Substitutions in a nanobody against a gamma-glutamylcyclotransferase family protein

The target, a gamma-glutamylcyclotransferase family protein from Planctomycetota, or possibly one domain of it: MSQIVFVYGSLKRGWALHHLLQSSQFLGPARTQPLYRLFDLCRYPGLVEWPSGLSITGELYQVDADCLAILDDAEGVAEGYYARREIQLLPPAPAAHAWFWLGPVTGCPDCGDRWPRNTGGSF

The starting nanobody, numbered sequentially along the chain: QLQLVESGGGLVQAGGSMRLSCAASGFTFILRMGWHRQAPGKQRELVAKIFAGMPRYDDSVKGRFTISRDNTKNTVYLQMNSLKVEDTAVYYCAALASENGRLGWYWGQGTQVTVSS

Predicted complex (target, then binder):
Amino acid sequence: MSQIVFVYGSLKRGWALHHLLQSSQFLGPARTQPLYRLFDLCRYPGLVEWPSGLSITGELYQVDADCLAILDDAEGVAEGYYARREIQLLPPAPAAHAWFWLGPVTGCPDCGDRWPRNTGGSF
Amino acid sequence: QLQLVESGGGLVQAGGSMRLSCAASGFTFILRMGWHRQAPGKQRELVAKIFAGMPRYDDSVKGRFTISRDNTKNTVYLQMNSLKVEDTAVYYCAALASENGRLGWYWGQGTQVTVSS
């Protein structure tokens, strides 16, 4: 069964893991409801639920079950690094899932509404 | 040229300590690094791995071994304390990396750790 995933980090177009989505259909850019925060984990972003959070910018893809398994492995779901959960997007938007960081964020820079962080025009 | 080079192995008395290092070179993007070991006649088994500062350990080494990573050097370390004879094995550095459109595991040549009673 296919699913729609929201990607916000290394899986995005132009980034290191995007090749894992090369056979998947790009459905367009999207933003989340303002219920999340994004942290810089050193070369890798972490998305966390946050009650007074931000609307995070990302991309939507339609993926099949084989691709989803590859993405879960790359995100270390079995190891408990990320968990794949439903994410709330700004309407109109399809139901989608995303990988949520399960580790600590203390001391990690805040990315604001997108990764990589916009720190004065570099990135 | 992609390389993982282990160092720090050798002979140690039971109850002793040893620190292994693994330096990665030539890699564009490393997702995870870790240590595996293989005792004679046994299958290679996970010892410890680390991703984004979060370590994970096999139950047999929890509380005795500590994995850490220096991201500025693409180097991973394994501090082994309270060593037991059953820790004797070849220890292999492993990295999950994205290189030239491929996600795959890369392995070092291994370093022997021998724990004597």

Every structure and outcome here is a computed prediction, not a laboratory measurement.

1. Phe29→Tyr/Gly101→Tyr, in the binder's CDR1 and CDR3, is predicted to favor binding. Tyr29 keeps the old ring's contacts with target Ala16, Leu17 and Tyr44, and adds hydrogen bonds to Ser10 and the Arg43 backbone. Binder Tyr101 retains a backbone hydrogen bond to target His19 and now also rests against it. Either substitution could be responsible, and the double mutant becomes the parent, the design we build on.

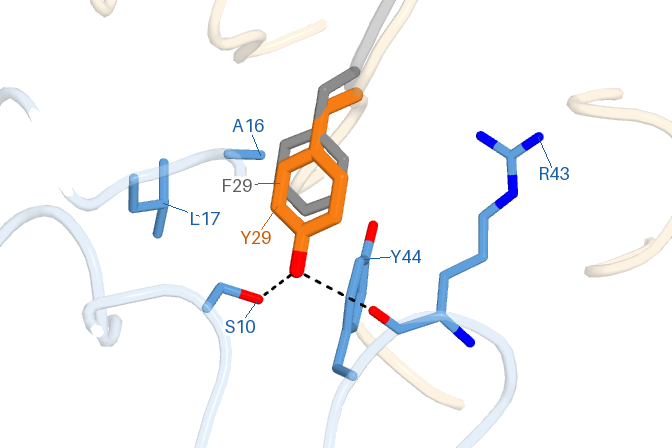
Phe29→Tyr, with the old side chain gray, the new one orange, and target Ser10, Ala16, Leu17, Arg43 and Tyr44 blue. Dashes in these pictures mark polar contacts in a single prediction; the text counts only contacts that most of the models share.

2. Against the parent, Gly53→Asn computes as positive for binding. This CDR2 glycine has no lasting contact, whereas asparagine reaches target Pro104 and hydrogen-bonds to its backbone. That apparently outweighs a lost bond from binder Arg32 to the backbone of target Ala74. We carry Asn53 forward.

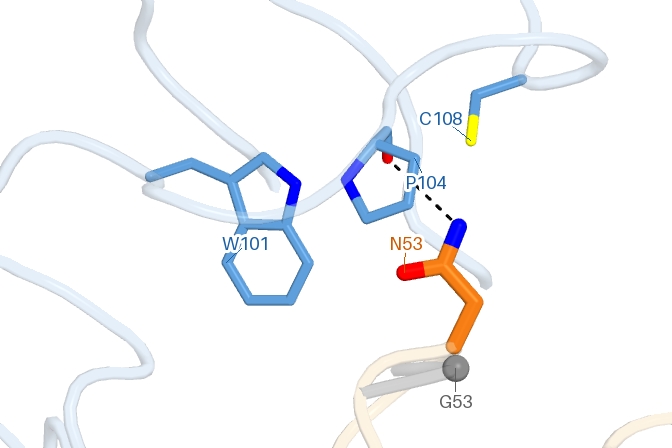
Gly53→Asn beside target Trp101, Pro104 and Cys108.

3. Carrying Tyr101→Glu/Leu103→Trp, the modelled complex appears far less stable than the parent's. In the parent, these CDR3 residues cover target His19, Leu20 and Ala74. The mutant cannot be placed reliably on the target, so contacts cannot tell us which substitution does the harm. We keep neither.

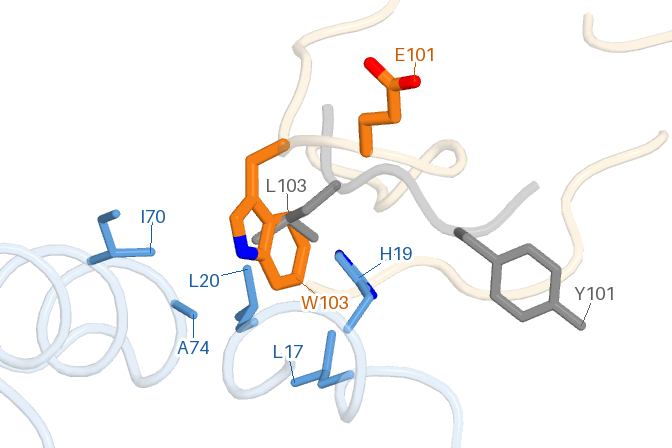
Tyr101→Glu/Leu103→Trp near target His19, Leu20 and Ala74.

4. In the Met54→Leu mutant, the binder's predicted hold is about the same. Both hydrophobic side chains lie against target Tyr81, Trp101 and Gly103. Leucine gives up target Leu102, while binder Arg69 gains a hydrogen bond to target Tyr44. This CDR2 position seems to accept either residue, and the parent stays.

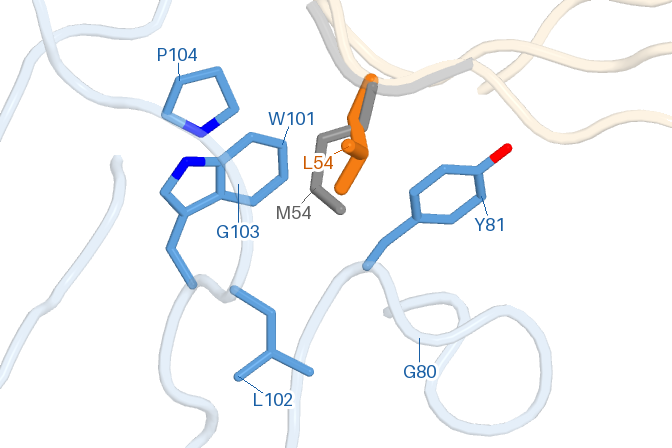
Met54→Leu with target Tyr81, Trp101, Leu102 and Gly103.

5. Tyr29→Met, within CDR1, is expected to disfavor binding. Methionine touches only target Ala16 and Tyr44, losing Leu17 and the hydrogen bonds to Ser10 and Arg43. Binder Phe51 and Arg56 also lose some packing. The site probably prefers a ring with a polar tip, so we keep tyrosine.

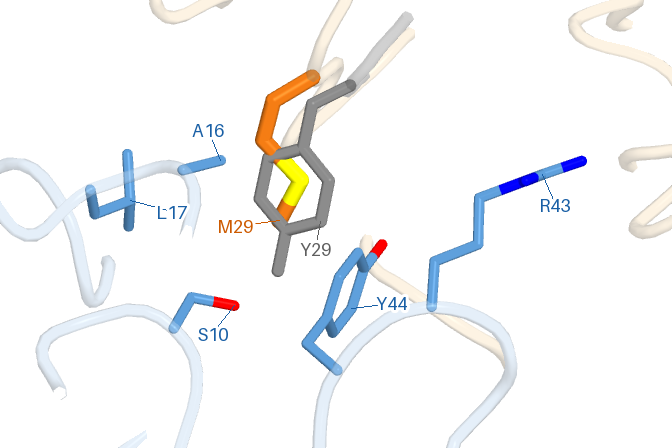
Tyr29→Met among target Ser10, Ala16, Leu17, Arg43 and Tyr44.

6. For Asn53→Asp, the computed outcome is strongly negative for binding. The contact with target Pro104 disappears, and binder Arg32 trades its salt bridge to target Glu79 for a bond to the Ala74 backbone. Aspartate has asparagine's shape but cannot donate a hydrogen bond to a backbone carbonyl, a likely reason for the loss. Asn53 stays.

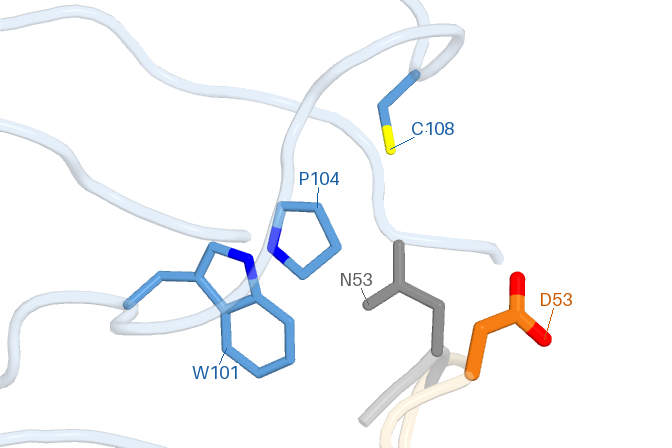
Asn53→Asp beside target Trp101, Pro104 and Cys108.

7. With Phe51→Met, the predicted complex appears far more stable than the parent's. This CDR2 residue lets go of target Trp101 but stays against Tyr44, Tyr81 and Tyr82. The backbone of binder Leu31 now hydrogen-bonds to target Tyr44, and binder Arg32 again trades target Glu79 for the Ala74 backbone. Perhaps a flexible chain fits among the tyrosines better than a rigid ring, letting CDR1 settle. This mutant becomes the parent.

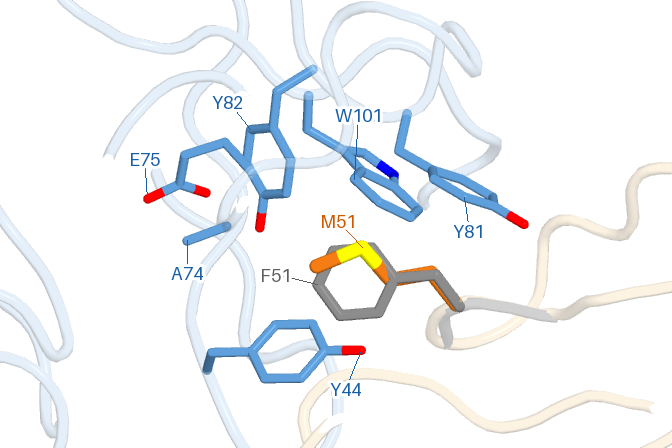
Phe51→Met among target Tyr44, Tyr81, Tyr82 and Trp101.

8. In the Thr28→Val/Tyr29→Arg/Ser98→Phe mutant, the modelled hold is much weaker. Binder position 28 loses a marginal contact with target Arg43, and of tyrosine's partners, Arg29 keeps only target Ala16. In CDR3, Phe98 replaces hydrogen bonds to target Ala16 and His19 with nonpolar contacts, and Tyr101 loses its bond to His19 too. The missing hydrogen bonds plausibly outweigh gains elsewhere, though we cannot blame one substitution. The parent stands.

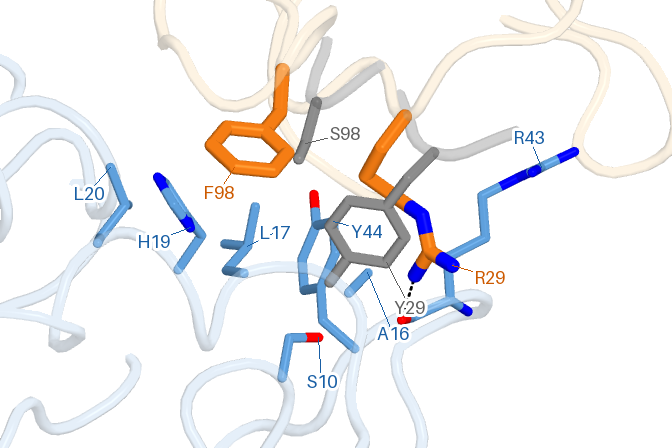
Tyr29→Arg/Ser98→Phe near target Ser10, Ala16, His19 and Arg43.

9. Ile50→Phe/Leu103→Val, in CDR2 and CDR3, is predicted to disfavor binding strongly. Either residue at binder position 50 only grazes target Tyr81, and the shorter Val103 keeps target Leu20 but loses Ala74. These small changes hardly explain so large a drop. Both substitutions are left behind.

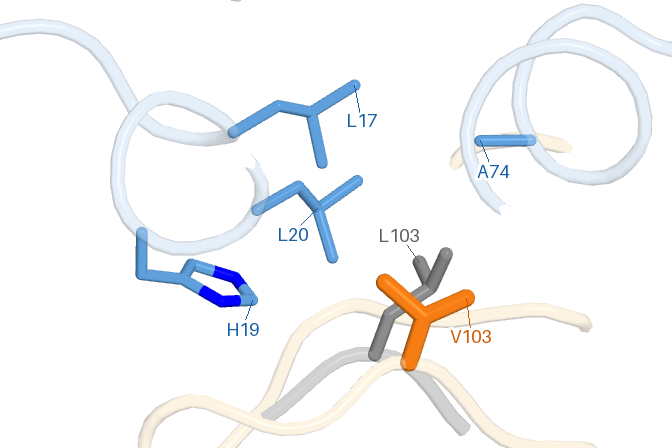
Leu103→Val with target Leu17, His19, Leu20 and Ala74.

10. Compared with the parent, Met51→Leu computes as negative for binding. Leucine keeps target Tyr44 and Tyr81 but exchanges Tyr82 for Trp101, and binder Arg32 loses its bond to target Ala74. Phenylalanine also touches Trp101 and lacks that Arg32 bond, suggesting that shape matters here beyond hydrophobicity. We retain methionine.

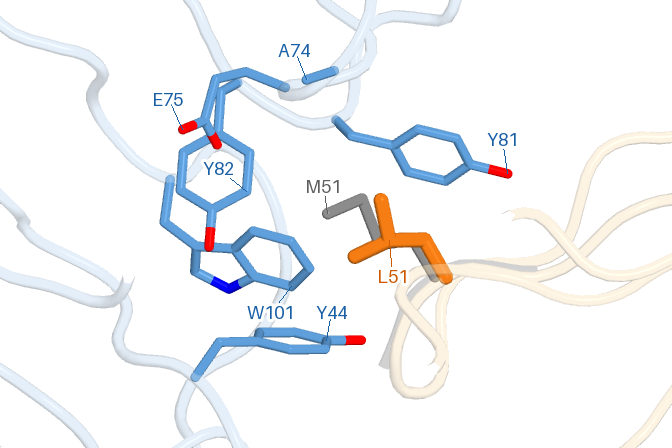
Met51→Leu among target Tyr44, Tyr81, Tyr82 and Trp101.

11. Carrying Arg32→Tyr, the computed complex appears much less stable. Tyrosine preserves this CDR1 residue's contact with target Tyr81, but not its hydrogen bonds to the Asp73 and Ala74 backbone. Arginine's positive charge and multiple donors probably suit the carbonyls of this acidic helical stretch. Arg32 remains.

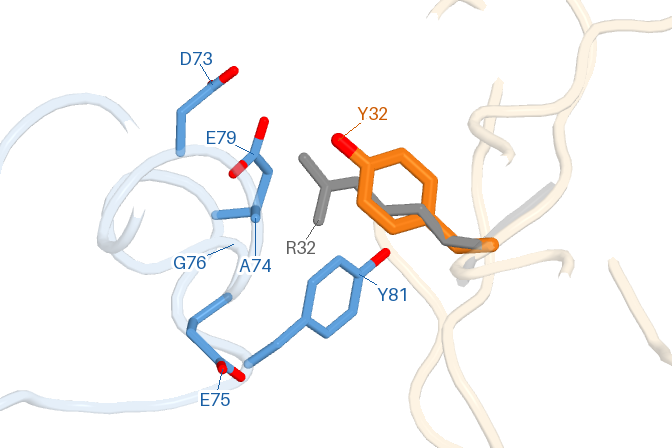
Arg32→Tyr near target Asp73, Ala74, Glu79 and Tyr81.

12. In the Met54→Leu/Arg56→Lys/Leu96→Phe mutant, the predicted hold is stronger. Leu54 exchanges target Leu102 for Pro104. Lys56 lies along target Glu79, Gly80 and Tyr81 without arginine's hydrogen bonds. In CDR3, Phe96 reaches target Asp73, where leucine has no stable contact. Binder Arg32 gains a salt bridge to that aspartate, although binder Ser98 loses its bond to target Ala16. Leu54 alone is neutral in an earlier parent, so the gain may come from the other two or from the combination. All three enter the parent.

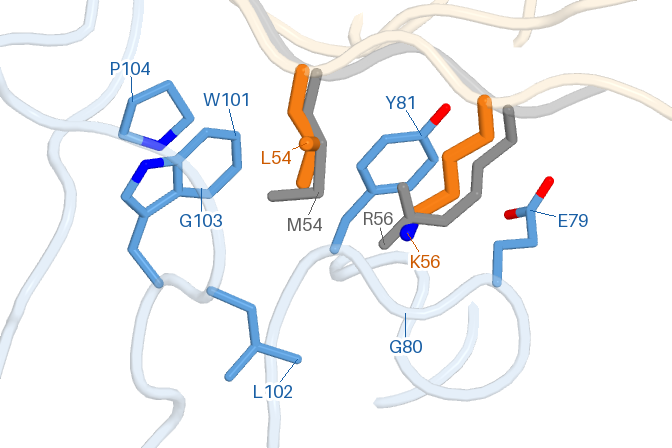
Met54→Leu/Arg56→Lys with target Glu79, Gly80, Tyr81, Trp101 and Pro104.

13. Met51→Ser, within CDR2, is expected to disfavor binding. Serine hydrogen-bonds to target Tyr44 but packs against only Tyr81 of the three tyrosines. Binder Leu31, Arg32 and Lys56 lose contacts as well. A polar bond apparently cannot replace the space methionine fills, and the parent stays.

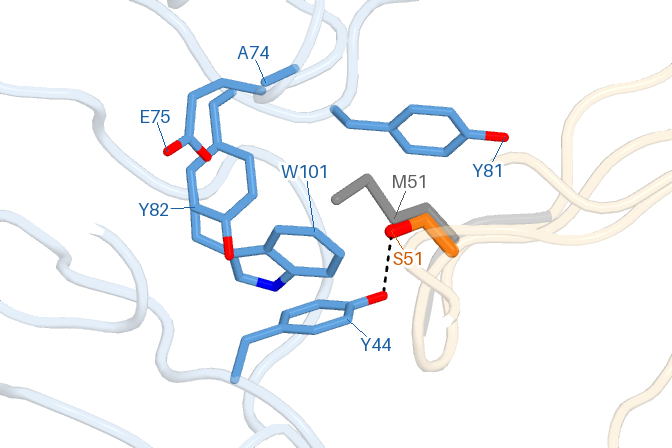
Met51→Ser among target Tyr44, Tyr81 and Tyr82.

14. For Lys49→Ala, the computed outcome is essentially flat for binding. This CDR2 position loses its salt bridge to target Glu79 and its side-chain packing, while its backbone bonds to target Tyr81. The bridge seems dispensable, perhaps because water competes for these charges. With nothing gained, Lys49 remains.

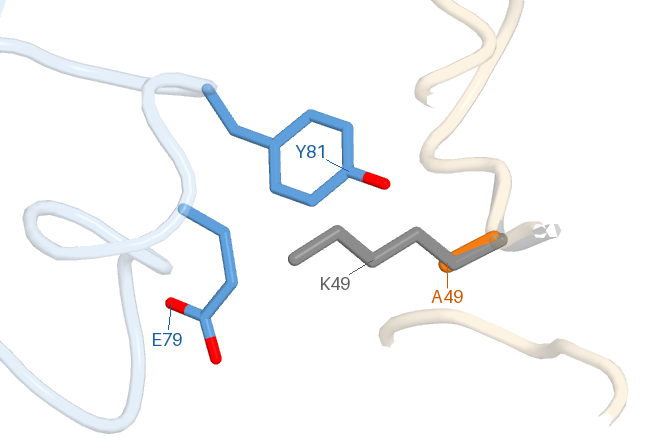
Lys49→Ala beside target Glu79 and Tyr81.

15. With Met51→Ser/Tyr101→Gly/Gly104→Gln, the modelled complex appears less stable. Ser51 again trades packing for a bond to target Tyr44. Binder Gly101 meets target His19 through a backbone hydrogen bond instead of a ring, and position 104 has no regular partner either way. Serine alone gives a similar setback, so it may account for this one. We keep the parent.

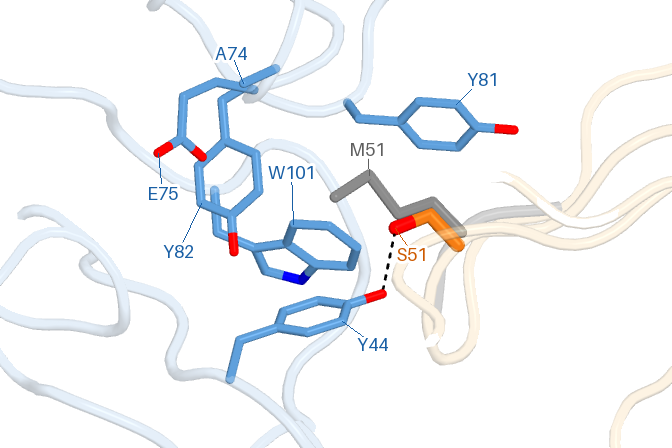
Met51→Ser with target Tyr44, Tyr81, Tyr82 and Trp101.

16. In the Leu31→Lys/Phe96→Leu mutant, the predicted hold is roughly unchanged. In CDR1, Lys31 keeps target Tyr44, loses Leu17 and forms a salt bridge with Glu75. Binder position 96 and Arg32 both let go of target Asp73. Gains and losses may cancel, and neither substitution is carried forward.

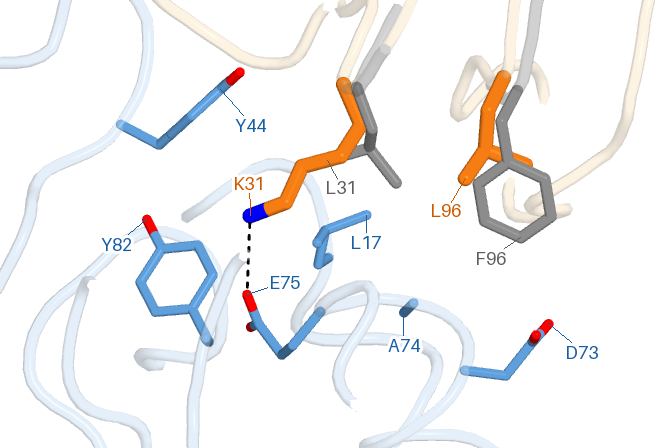
Leu31→Lys/Phe96→Leu near target Leu17, Tyr44, Asp73 and Glu75.

The best design is mutant 12, which carries Phe29→Tyr/Phe51→Met/Gly53→Asn/Met54→Leu/Arg56→Lys/Leu96→Phe/Gly101→Tyr. Its interface is modelled with confidence, and it is predicted to bind far better than the starting nanobody.

Its sequence: QLQLVESGGGLVQAGGSMRLSCAASGFTYILRMGWHRQAPGKQRELVAKIMANLPKYDDSVKGRFTISRDNTKNTVYLQMNSLKVEDTAVYYCAAFASENYRLGWYWGQGTQVTVSS

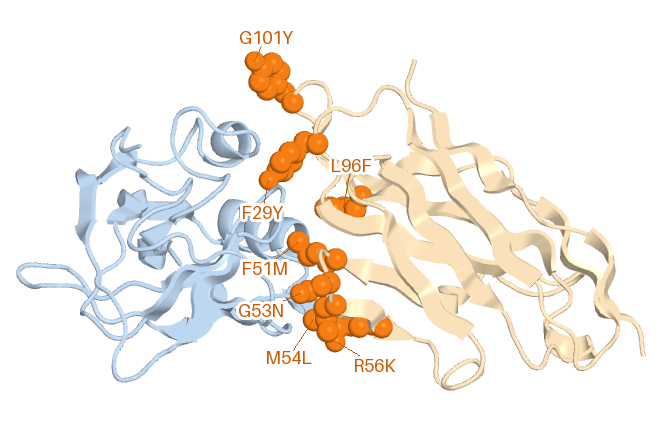
The final complex, with the target pale blue, the binder pale orange and the side chains that differ from the start as orange spheres.

So what does this target want from a binder? The predictions favor an interface carried mainly by CDR1 and CDR2. They prefer a flexible, unbranched hydrophobic methionine at binder position 51, among the target's tyrosines. They also favor side chains that donate hydrogen bonds to the target's backbone: binder Tyr29 to target Arg43, binder Arg32 to target Asp73 and Ala74, and binder Asn53 to target Pro104.

Binder position 54 accepts methionine or leucine, and position 49 can do without its charge. Lys56, Phe96, Ser98, Tyr101 and Leu103 belong to the favored binder, but these positions are tested only in combinations.

The predictions argue against methionine at 29, tyrosine at 32, aspartate at 53, and phenylalanine, leucine or serine at 51. They also suggest caution with binder Leu103, since both mutants that replace it fare far worse, though each carries a second substitution.